# Designing a minibinder against a PIN-family protein

The target is a putative toxin component of a toxin-antitoxin system, a PIN-family protein from Anaerolineae. The sequence used here may be one domain of it.

Target sequence: MLKAVFDTNIFLRALINPRSRCGRLLDELATDYELVLSPPIIYEILEVLHRPKLRAKFLQITQLQIAQIITLFEQAKVVEPPELPSASRDPKDDKFLACAVHASADYLVSEDKDLLVLNPYQGIQICQPAEFINRLEAWRRENRV

The site is a largely helical surface, with hydrophobic side chains lying among polar and charged ones and a loop at one edge. The 75-residue minibinder meets it with two helices and the loop between them.

Starting design: MSEEEKEKEEEELRKELALESLKKMDRILDKNPHISDSFVRELVTPMLKQFGLDEEVEERLVEEFMEKFKKKRRQ

The two are predicted to dock like this:
Amino acid sequence: MLKAVFDTNIFLRALINPRSRCGRLLDELATDYELVLSPPIIYEILEVLHRPKLRAKFLQITQLQIAQIITLFEQAKVVEPPELPSASRDPKDDKFLACAVHASADYLVSEDKDLLVLNPYQGIQICQPAEFINRLEAWRRENRV
Amino acid sequence: MSEEEKEKEEEELRKELALESLKKMDRILDKNPHISDSFVRELVTPMLKQFGLDEEVEERLVEEFMEKFKKKRRQ
Repeated sequence: MLKAVFDTNIFLRALINPRSRCGRLLDELATDYELVLSPPIIYEILEVLHRPKLRAKFLQITQLQIAQIITLFEQAKVVEPPELPSASRDPKDDKFLACAVHASADYLVSEDKDLLVLNPYQGIQICQPAEFINRLEAWRRENRV
Repeated sequence: MSEEEKEKEEEELRKELALESLKKMDRILDKNPHISDSFVRELVTPMLKQFGLDEEVEERLVEEFMEKFKKKRRQ
């Protein structure tokens, strides 16, 4: 089963629009890969979702949806990587690389150009949500006939 | 149903979701004993803020969770 680390924006986009690609990744496709998280990544997801400007602007995010995100944390593999060297152009993104390297993830899924430019990183494929979905669908076809 | 009864039901639902999320956090920590104690409060606190609980209730739940967690780790 493919292992993947998502940047924080994937979770935000999924909650804002559950019918988007990111929404599909966290719902209908969620059983097709193993999600990997770390405490710093979980903290950032929760911090972003709590921001007053975001909450006031996007009234569609419900407490039930938040509880569902926490269910995803429970189902995920949680790792605590050691401190990593600065590898990206934005140090705030280093936690995603650290998590992916420590867990030997197959993919780091992101729309952030500062992460995408590093592809491939130590054997990890860094790609956008659309490309990751295409890979999951190809995997399904290969294993179903 | 009165508005007062509807508000009370909504508050109870938020509390139930928060308590279920604390149970999930407890299971996450049990599956991952290597997670440093320093992260536990940093995960629990923002998680509970999502549910819009009264501030005193939220603080009480955080402290009760932390106390139970510390007891488990000593054993």

All structures and outcomes below come from a structural model and are plausible predictions that no experiment has checked. Mutations are always in the binder, and each variant is made from, and compared with, the best design so far.

## The second helix

The first variant changes Met47 to Gln. The methionine rests against target Ile70. The calculation strongly disfavors the change and finds no reliable binding arrangement. A polar amide is probably a poor partner for this hydrophobic surface.

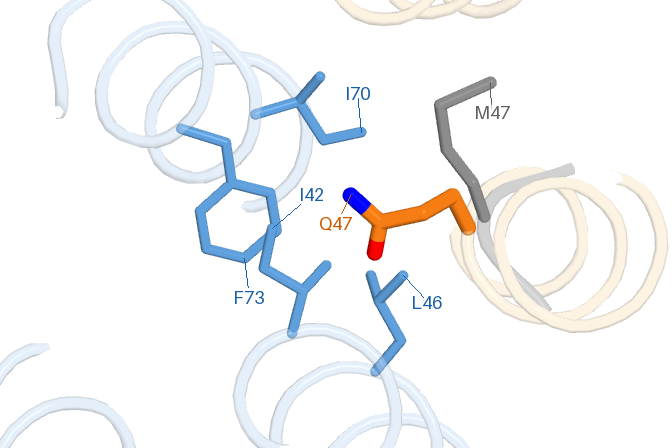
Met47 to Gln, overlaid on the earlier pose near target Ile42, Leu46, Ile70 and Phe73, with the old side chain gray, the new one orange and target residues blue. Dashes in these pictures mark polar contacts in a single prediction; the text goes by what most predictions agree on, which may be fewer bonds.

Next comes Gln50 to Asn. The glutamine hydrogen-bonds to target Arg55 and the backbone of target Leu46, and touches target Ile66. Predicted affinity is much higher. Asparagine keeps these contacts, adds a hydrogen bond to the target's His50 backbone, and lies against target Leu49 and His50. The shorter amide may let the helix settle closer, since binder Met47 now also reaches target Leu46. Asn50 is carried forward.

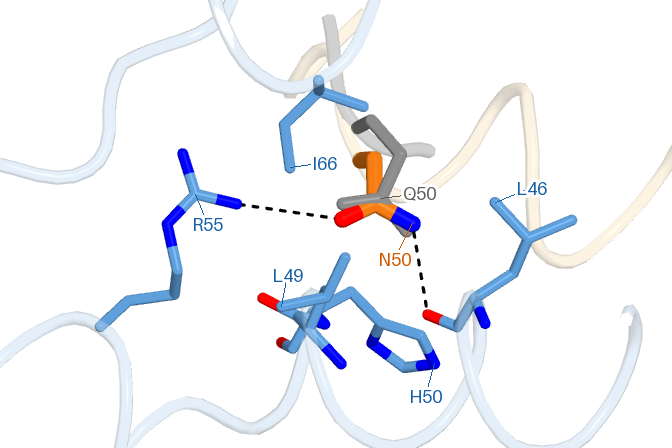
Gln50 to Asn, with target Leu46, Leu49, His50, Arg55 and Ile66.

## Contacts along both helices

Lys24, in the first helix, lies across target Ile70, Thr71 and Glu74, hydrogen-bonding to Thr71 and the Ala67 backbone. With Lys24 to His, the modelled interaction gets much weaker. Histidine bonds to target Thr71 and Glu74 but loses Ile70 and Ala67. A short, mostly neutral ring apparently cannot replace a long, positive side chain.

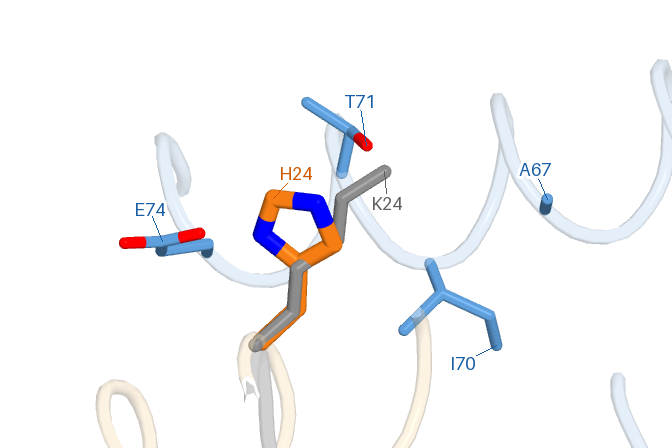
Lys24 to His, with target Ala67, Ile70, Thr71 and Glu74.

In the second helix, Glu42 to Met replaces a residue that leans on target Tyr43. This variant is far inferior by the score. The methionine meets target Val78 instead, and binder Asn50 loses its bond to target Arg55. A shift in the binder's placement may matter more here than the side chain itself.

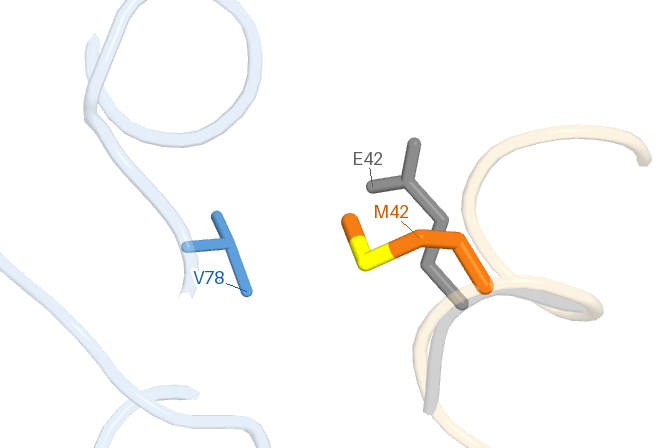
Glu42 to Met near target Val78, with the old binder overlaid on the new pose.

Met47 to Ala shortens the side chain that now spans target Leu46 and Ile70. It is expected to hurt considerably. Alanine only grazes those residues, which probably leaves a gap in this setting.

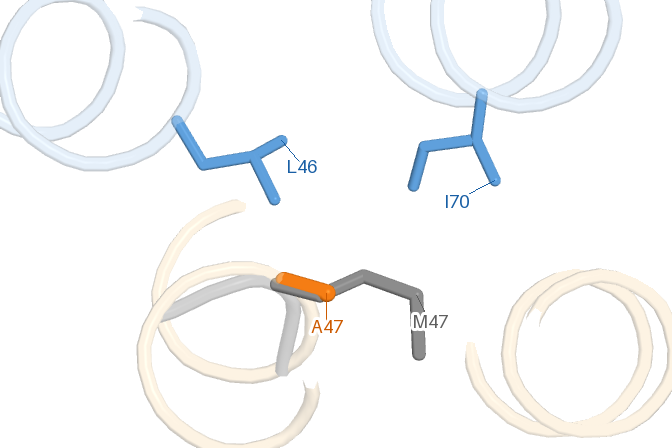
Met47 to Ala, with target Leu46 and Ile70.

The next variant combines His34 to Lys, Phe39 to Gln and Met47 to Ala. His34 bonds to the backbone of target Val78, Phe39 covers target Pro39, Pro40 and Glu80, and Met47 contacts target Leu46 and Ile70. Predicted affinity is far lower, with no dependable pose. Met47 to Ala is already costly alone, so the effects of the other mutations cannot be separated.

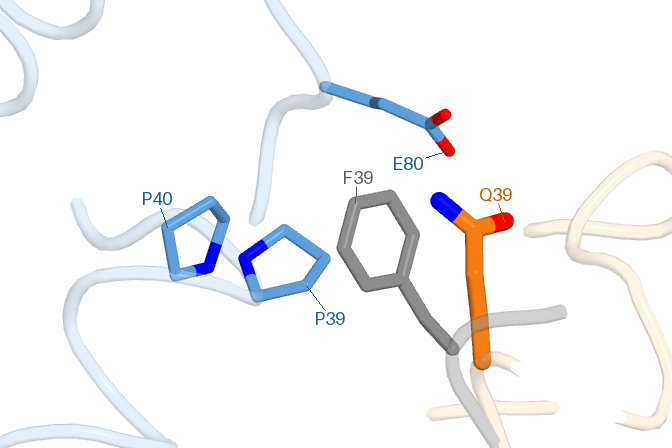
Phe39 to Gln, overlaid on the earlier pose near target Pro39, Pro40 and Glu80.

Met47 to Phe puts an aromatic ring where methionine meets target Leu46 and Ile70. The calculation heavily disfavors it and cannot place the binder with confidence. Hydrophobicity alone seems insufficient, as a rigid ring may not fit where a flexible chain does.

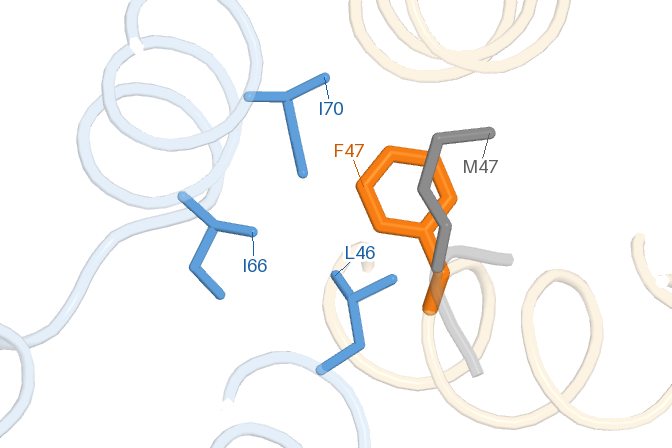
Met47 to Phe, with target Leu46, Ile66 and Ile70.

## The connecting loop and its neighbors

Asn32 only brushes target Val78. After Asn32 to Val, the modelled interaction is much weaker. The binder takes a different pose, with the valine against target Ile42 and Tyr43. Branching close to the backbone may distort the loop.

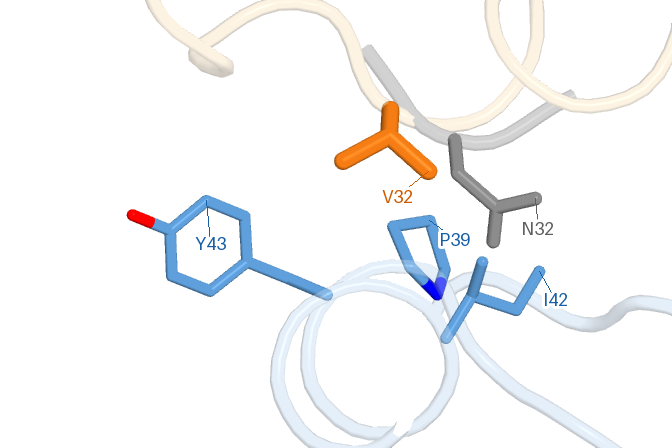
Asn32 to Val near target Pro39, Ile42 and Tyr43, with the old binder overlaid on the new pose.

Another variant joins Asn32 to Met, His34 to Lys and Glu42 to Met. The old residues meet, respectively, the edge of target Val78, its backbone and target Tyr43. The combination is superior by the score. Met32 reaches target Pro39, Val78 and Glu80, Lys34 bonds through its backbone to target Glu80, and Met42 stays on target Tyr43. Binder Lys31 also gains contacts with target Ala76 and Val78. A better-seated loop is a plausible explanation, but no single mutation can be credited, and Glu42 to Met fares badly alone. All three are carried forward.

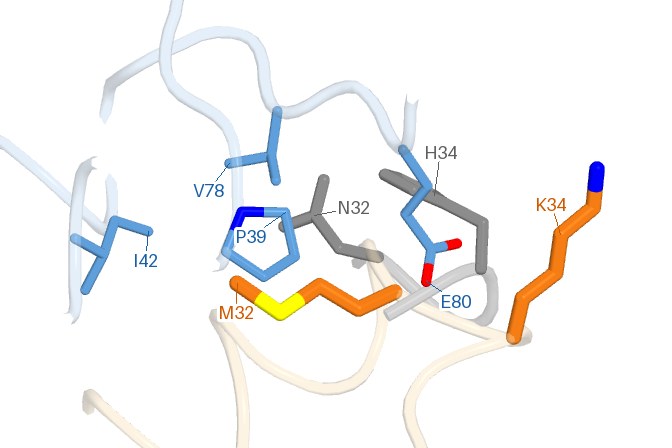
Asn32 to Met and His34 to Lys near target Pro39, Ile42, Val78 and Glu80, with the old binder overlaid on the new pose.

Met32 to Phe, Leu43 to Tyr and Pro46 to Glu are then made together. Met32 lies on target Pro39, Val78 and Glu80, Leu43 on target Ile42 and Tyr43, and Pro46 on target Tyr43, Leu46 and His50. Predicted affinity falls sharply, and no trustworthy pose emerges. Crowding by the rings or burial of a charge could be responsible.

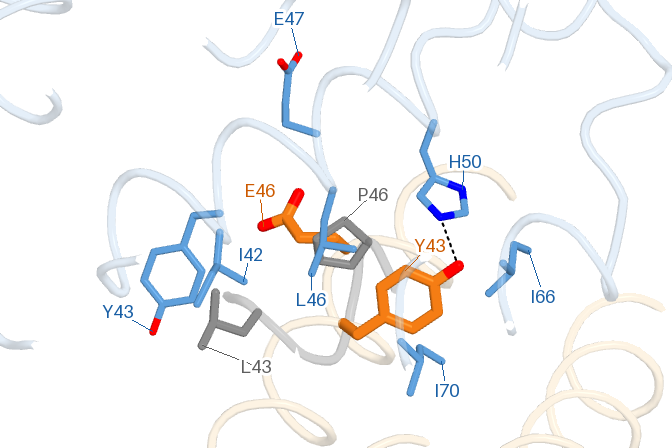
Leu43 to Tyr and Pro46 to Glu, with target Ile42, Tyr43, Leu46, Glu47 and His50.

## The first helix

Met25 makes only glancing contact with target Leu46. Met25 to Ala is disfavored by the calculation. Alanine has no consistent target contact, but so small a loss hardly explains the result. Methionine may also support the binder's own fold.

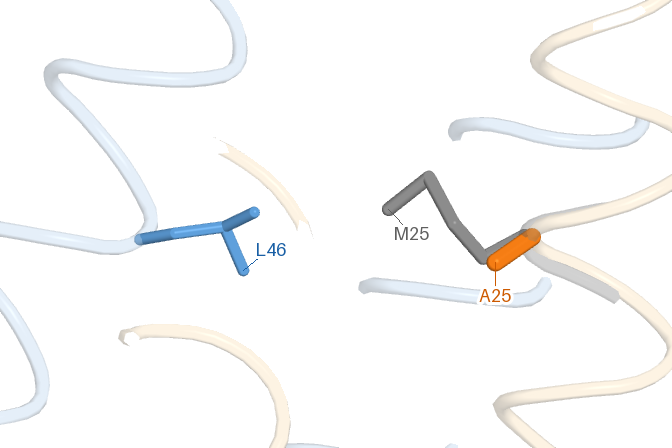
Met25 to Ala, with target Leu46.

Met25 to Ile puts a branched chain at the same spot near target Leu46, and is expected to hurt a great deal. Isoleucine reaches target Ile70, but binder Leu43 and Pro46 both leave target Tyr43. Together, these variants suggest that methionine's length and shape help position the helices.

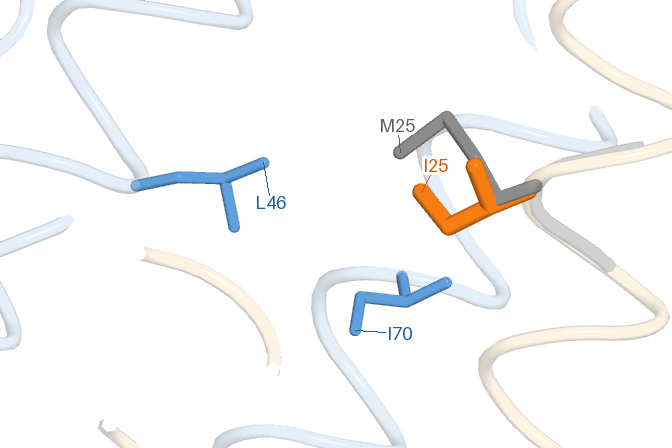
Met25 to Ile, with target Leu46 and Ile70.

The following variant carries Ser21 to Thr, Lys24 to His and Met42 to Asp. Ser21 touches target Ile70, Lys24 spans target Ile70, Thr71 and Glu74, and Met42 rests on target Tyr43. It is markedly inferior by the score. Thr21 and Asp42 keep those partners, while His24 retains only target Glu74. Histidine is costly here on its own and may account for much of the decline.

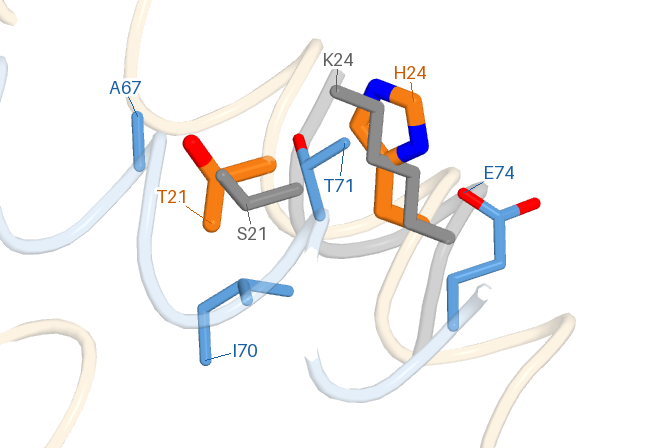
Lys24 to His and Ser21 to Thr, with target Ala67, Ile70, Thr71 and Glu74.

## Across the binding face

In the loop, Pro33 to Asp alters a residue that just grazes target Glu80. Predicted affinity is essentially unchanged. The new backbone hydrogen-bonds to target Glu80, but binder Lys31 loses its hold on target Glu74, Ala76 and Val78. Gains and losses seem to cancel, and Pro33 stays.

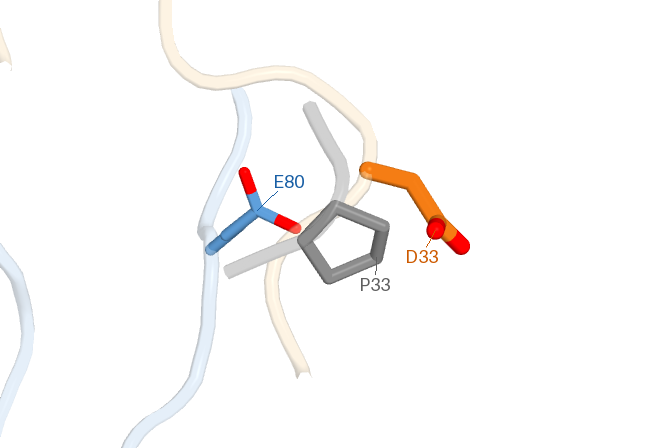
Pro33 to Asp, with target Glu80.

Pro46 sits in the second helix against target Tyr43, Leu46 and His50. With Pro46 to Ala, the modelled interaction gets stronger. Alanine keeps target Tyr43 and Leu46 and adds nothing new, so contacts do not explain the gain. Proline lacks the backbone hydrogen that helical bonding needs, and alanine probably steadies the helix. Ala46 is carried forward.

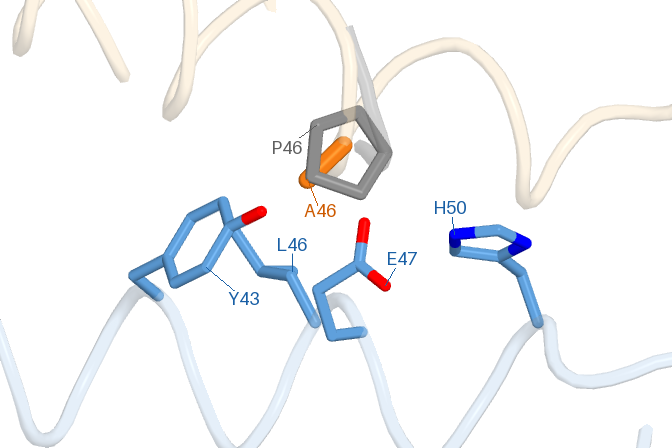
Pro46 to Ala, with target Tyr43, Leu46, Glu47 and His50.

Ile28 to Gln changes a first-helix residue nestled against target Phe73 and Glu74. The calculation strongly disfavors it and leaves the binder's position uncertain. An amide likely suits the phenylalanine ring less well than a hydrocarbon chain does.

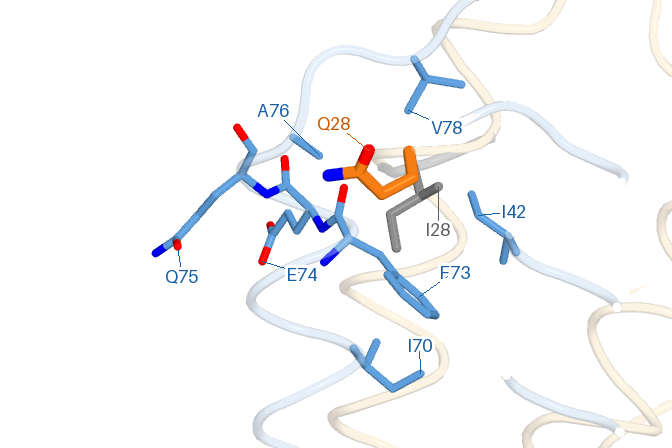
Ile28 to Gln, overlaid on the earlier pose near target Ile70, Phe73, Glu74 and Val78.

Ser38 to Glu, Phe39 to Glu and Met47 to Ala come together next. Ser38 has no lasting target contact, Phe39 touches target Pro39 and Tyr43, and Met47 spans target Leu46 and Ile70. The variant is about level by the score. Neither glutamate engages the target, and Ala47 keeps only target Leu46. Binder Met25 now reaches target Ile70, perhaps compensating. The cost of Ala47 evidently depends on its surroundings. These mutations are not kept.

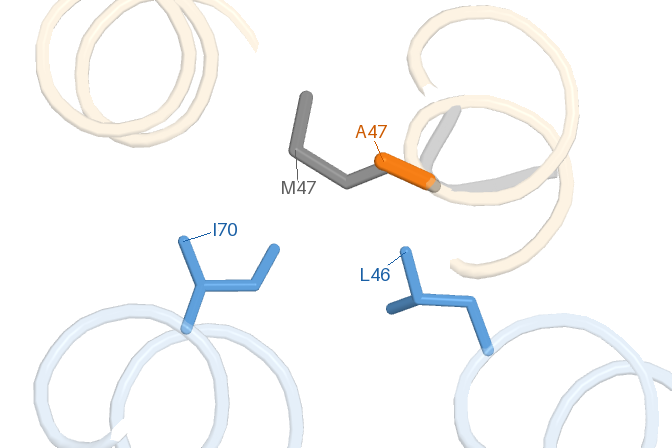
Met47 to Ala, with target Leu46 and Ile70.

Lys24 to Glu reverses the charge of the residue lying across target Ile70, Thr71 and Glu74. Predicted affinity is much lower, and the model settles on no convincing complex. Repulsion from target Glu74 is a likely cause.

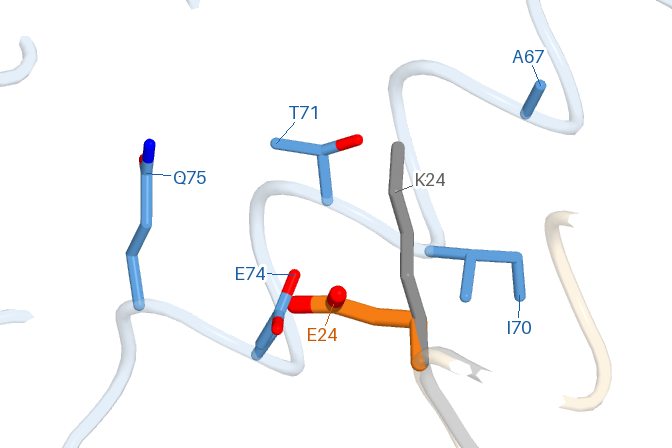
Lys24 to Glu, overlaid on the earlier pose near target Ala67, Ile70, Thr71, Glu74 and Gln75.

## What the target asks of a binder

The best design overall carries Asn32 to Met, His34 to Lys, Glu42 to Met, Pro46 to Ala and Gln50 to Asn. It is far superior to the start by the score, and its interface is confidently predicted.

Final design: MSEEEKEKEEEELRKELALESLKKMDRILDKMPKISDSFVRMLVTAMLKNFGLDEEVEERLVEEFMEKFKKKRRQ

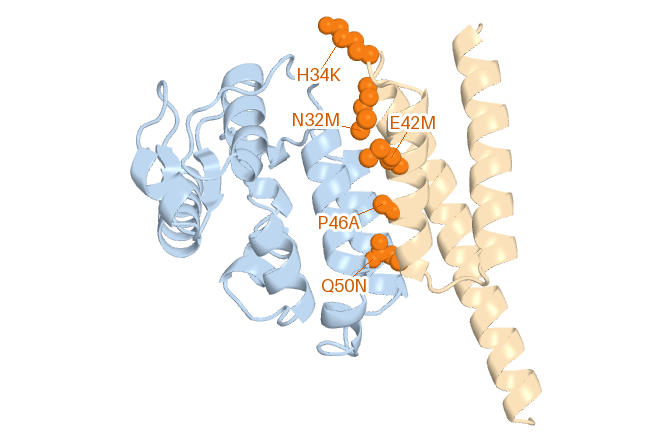
The final complex, with the target pale blue, the binder pale orange and side chains that differ from the start as orange spheres.

The predictions favor well-fitted hydrophobic cover for target Leu46, Ile70 and Phe73, supplied by binder Met47 and Ile28, with Met25 probably in support. Around target Glu74 they favor a long, positive side chain at binder position 24, alongside the salt bridge from binder Arg27. Near target Leu46 and His50, they prefer a short amide at binder position 50 for backbone hydrogen bonds and a helix-friendly alanine at position 46. Binder Met32, Lys34 and Met42 are favored as a set, covering target Pro39, Tyr43, Val78 and Glu80.

The calculations argue against glutamine at binder positions 28 and 47, phenylalanine at 47, histidine or glutamate at 24, alanine or isoleucine at 25, and valine at 32. Alanine at 47 and methionine at 42 are disfavored as lone changes yet tolerated in certain combinations, so each is best judged together with its neighbors.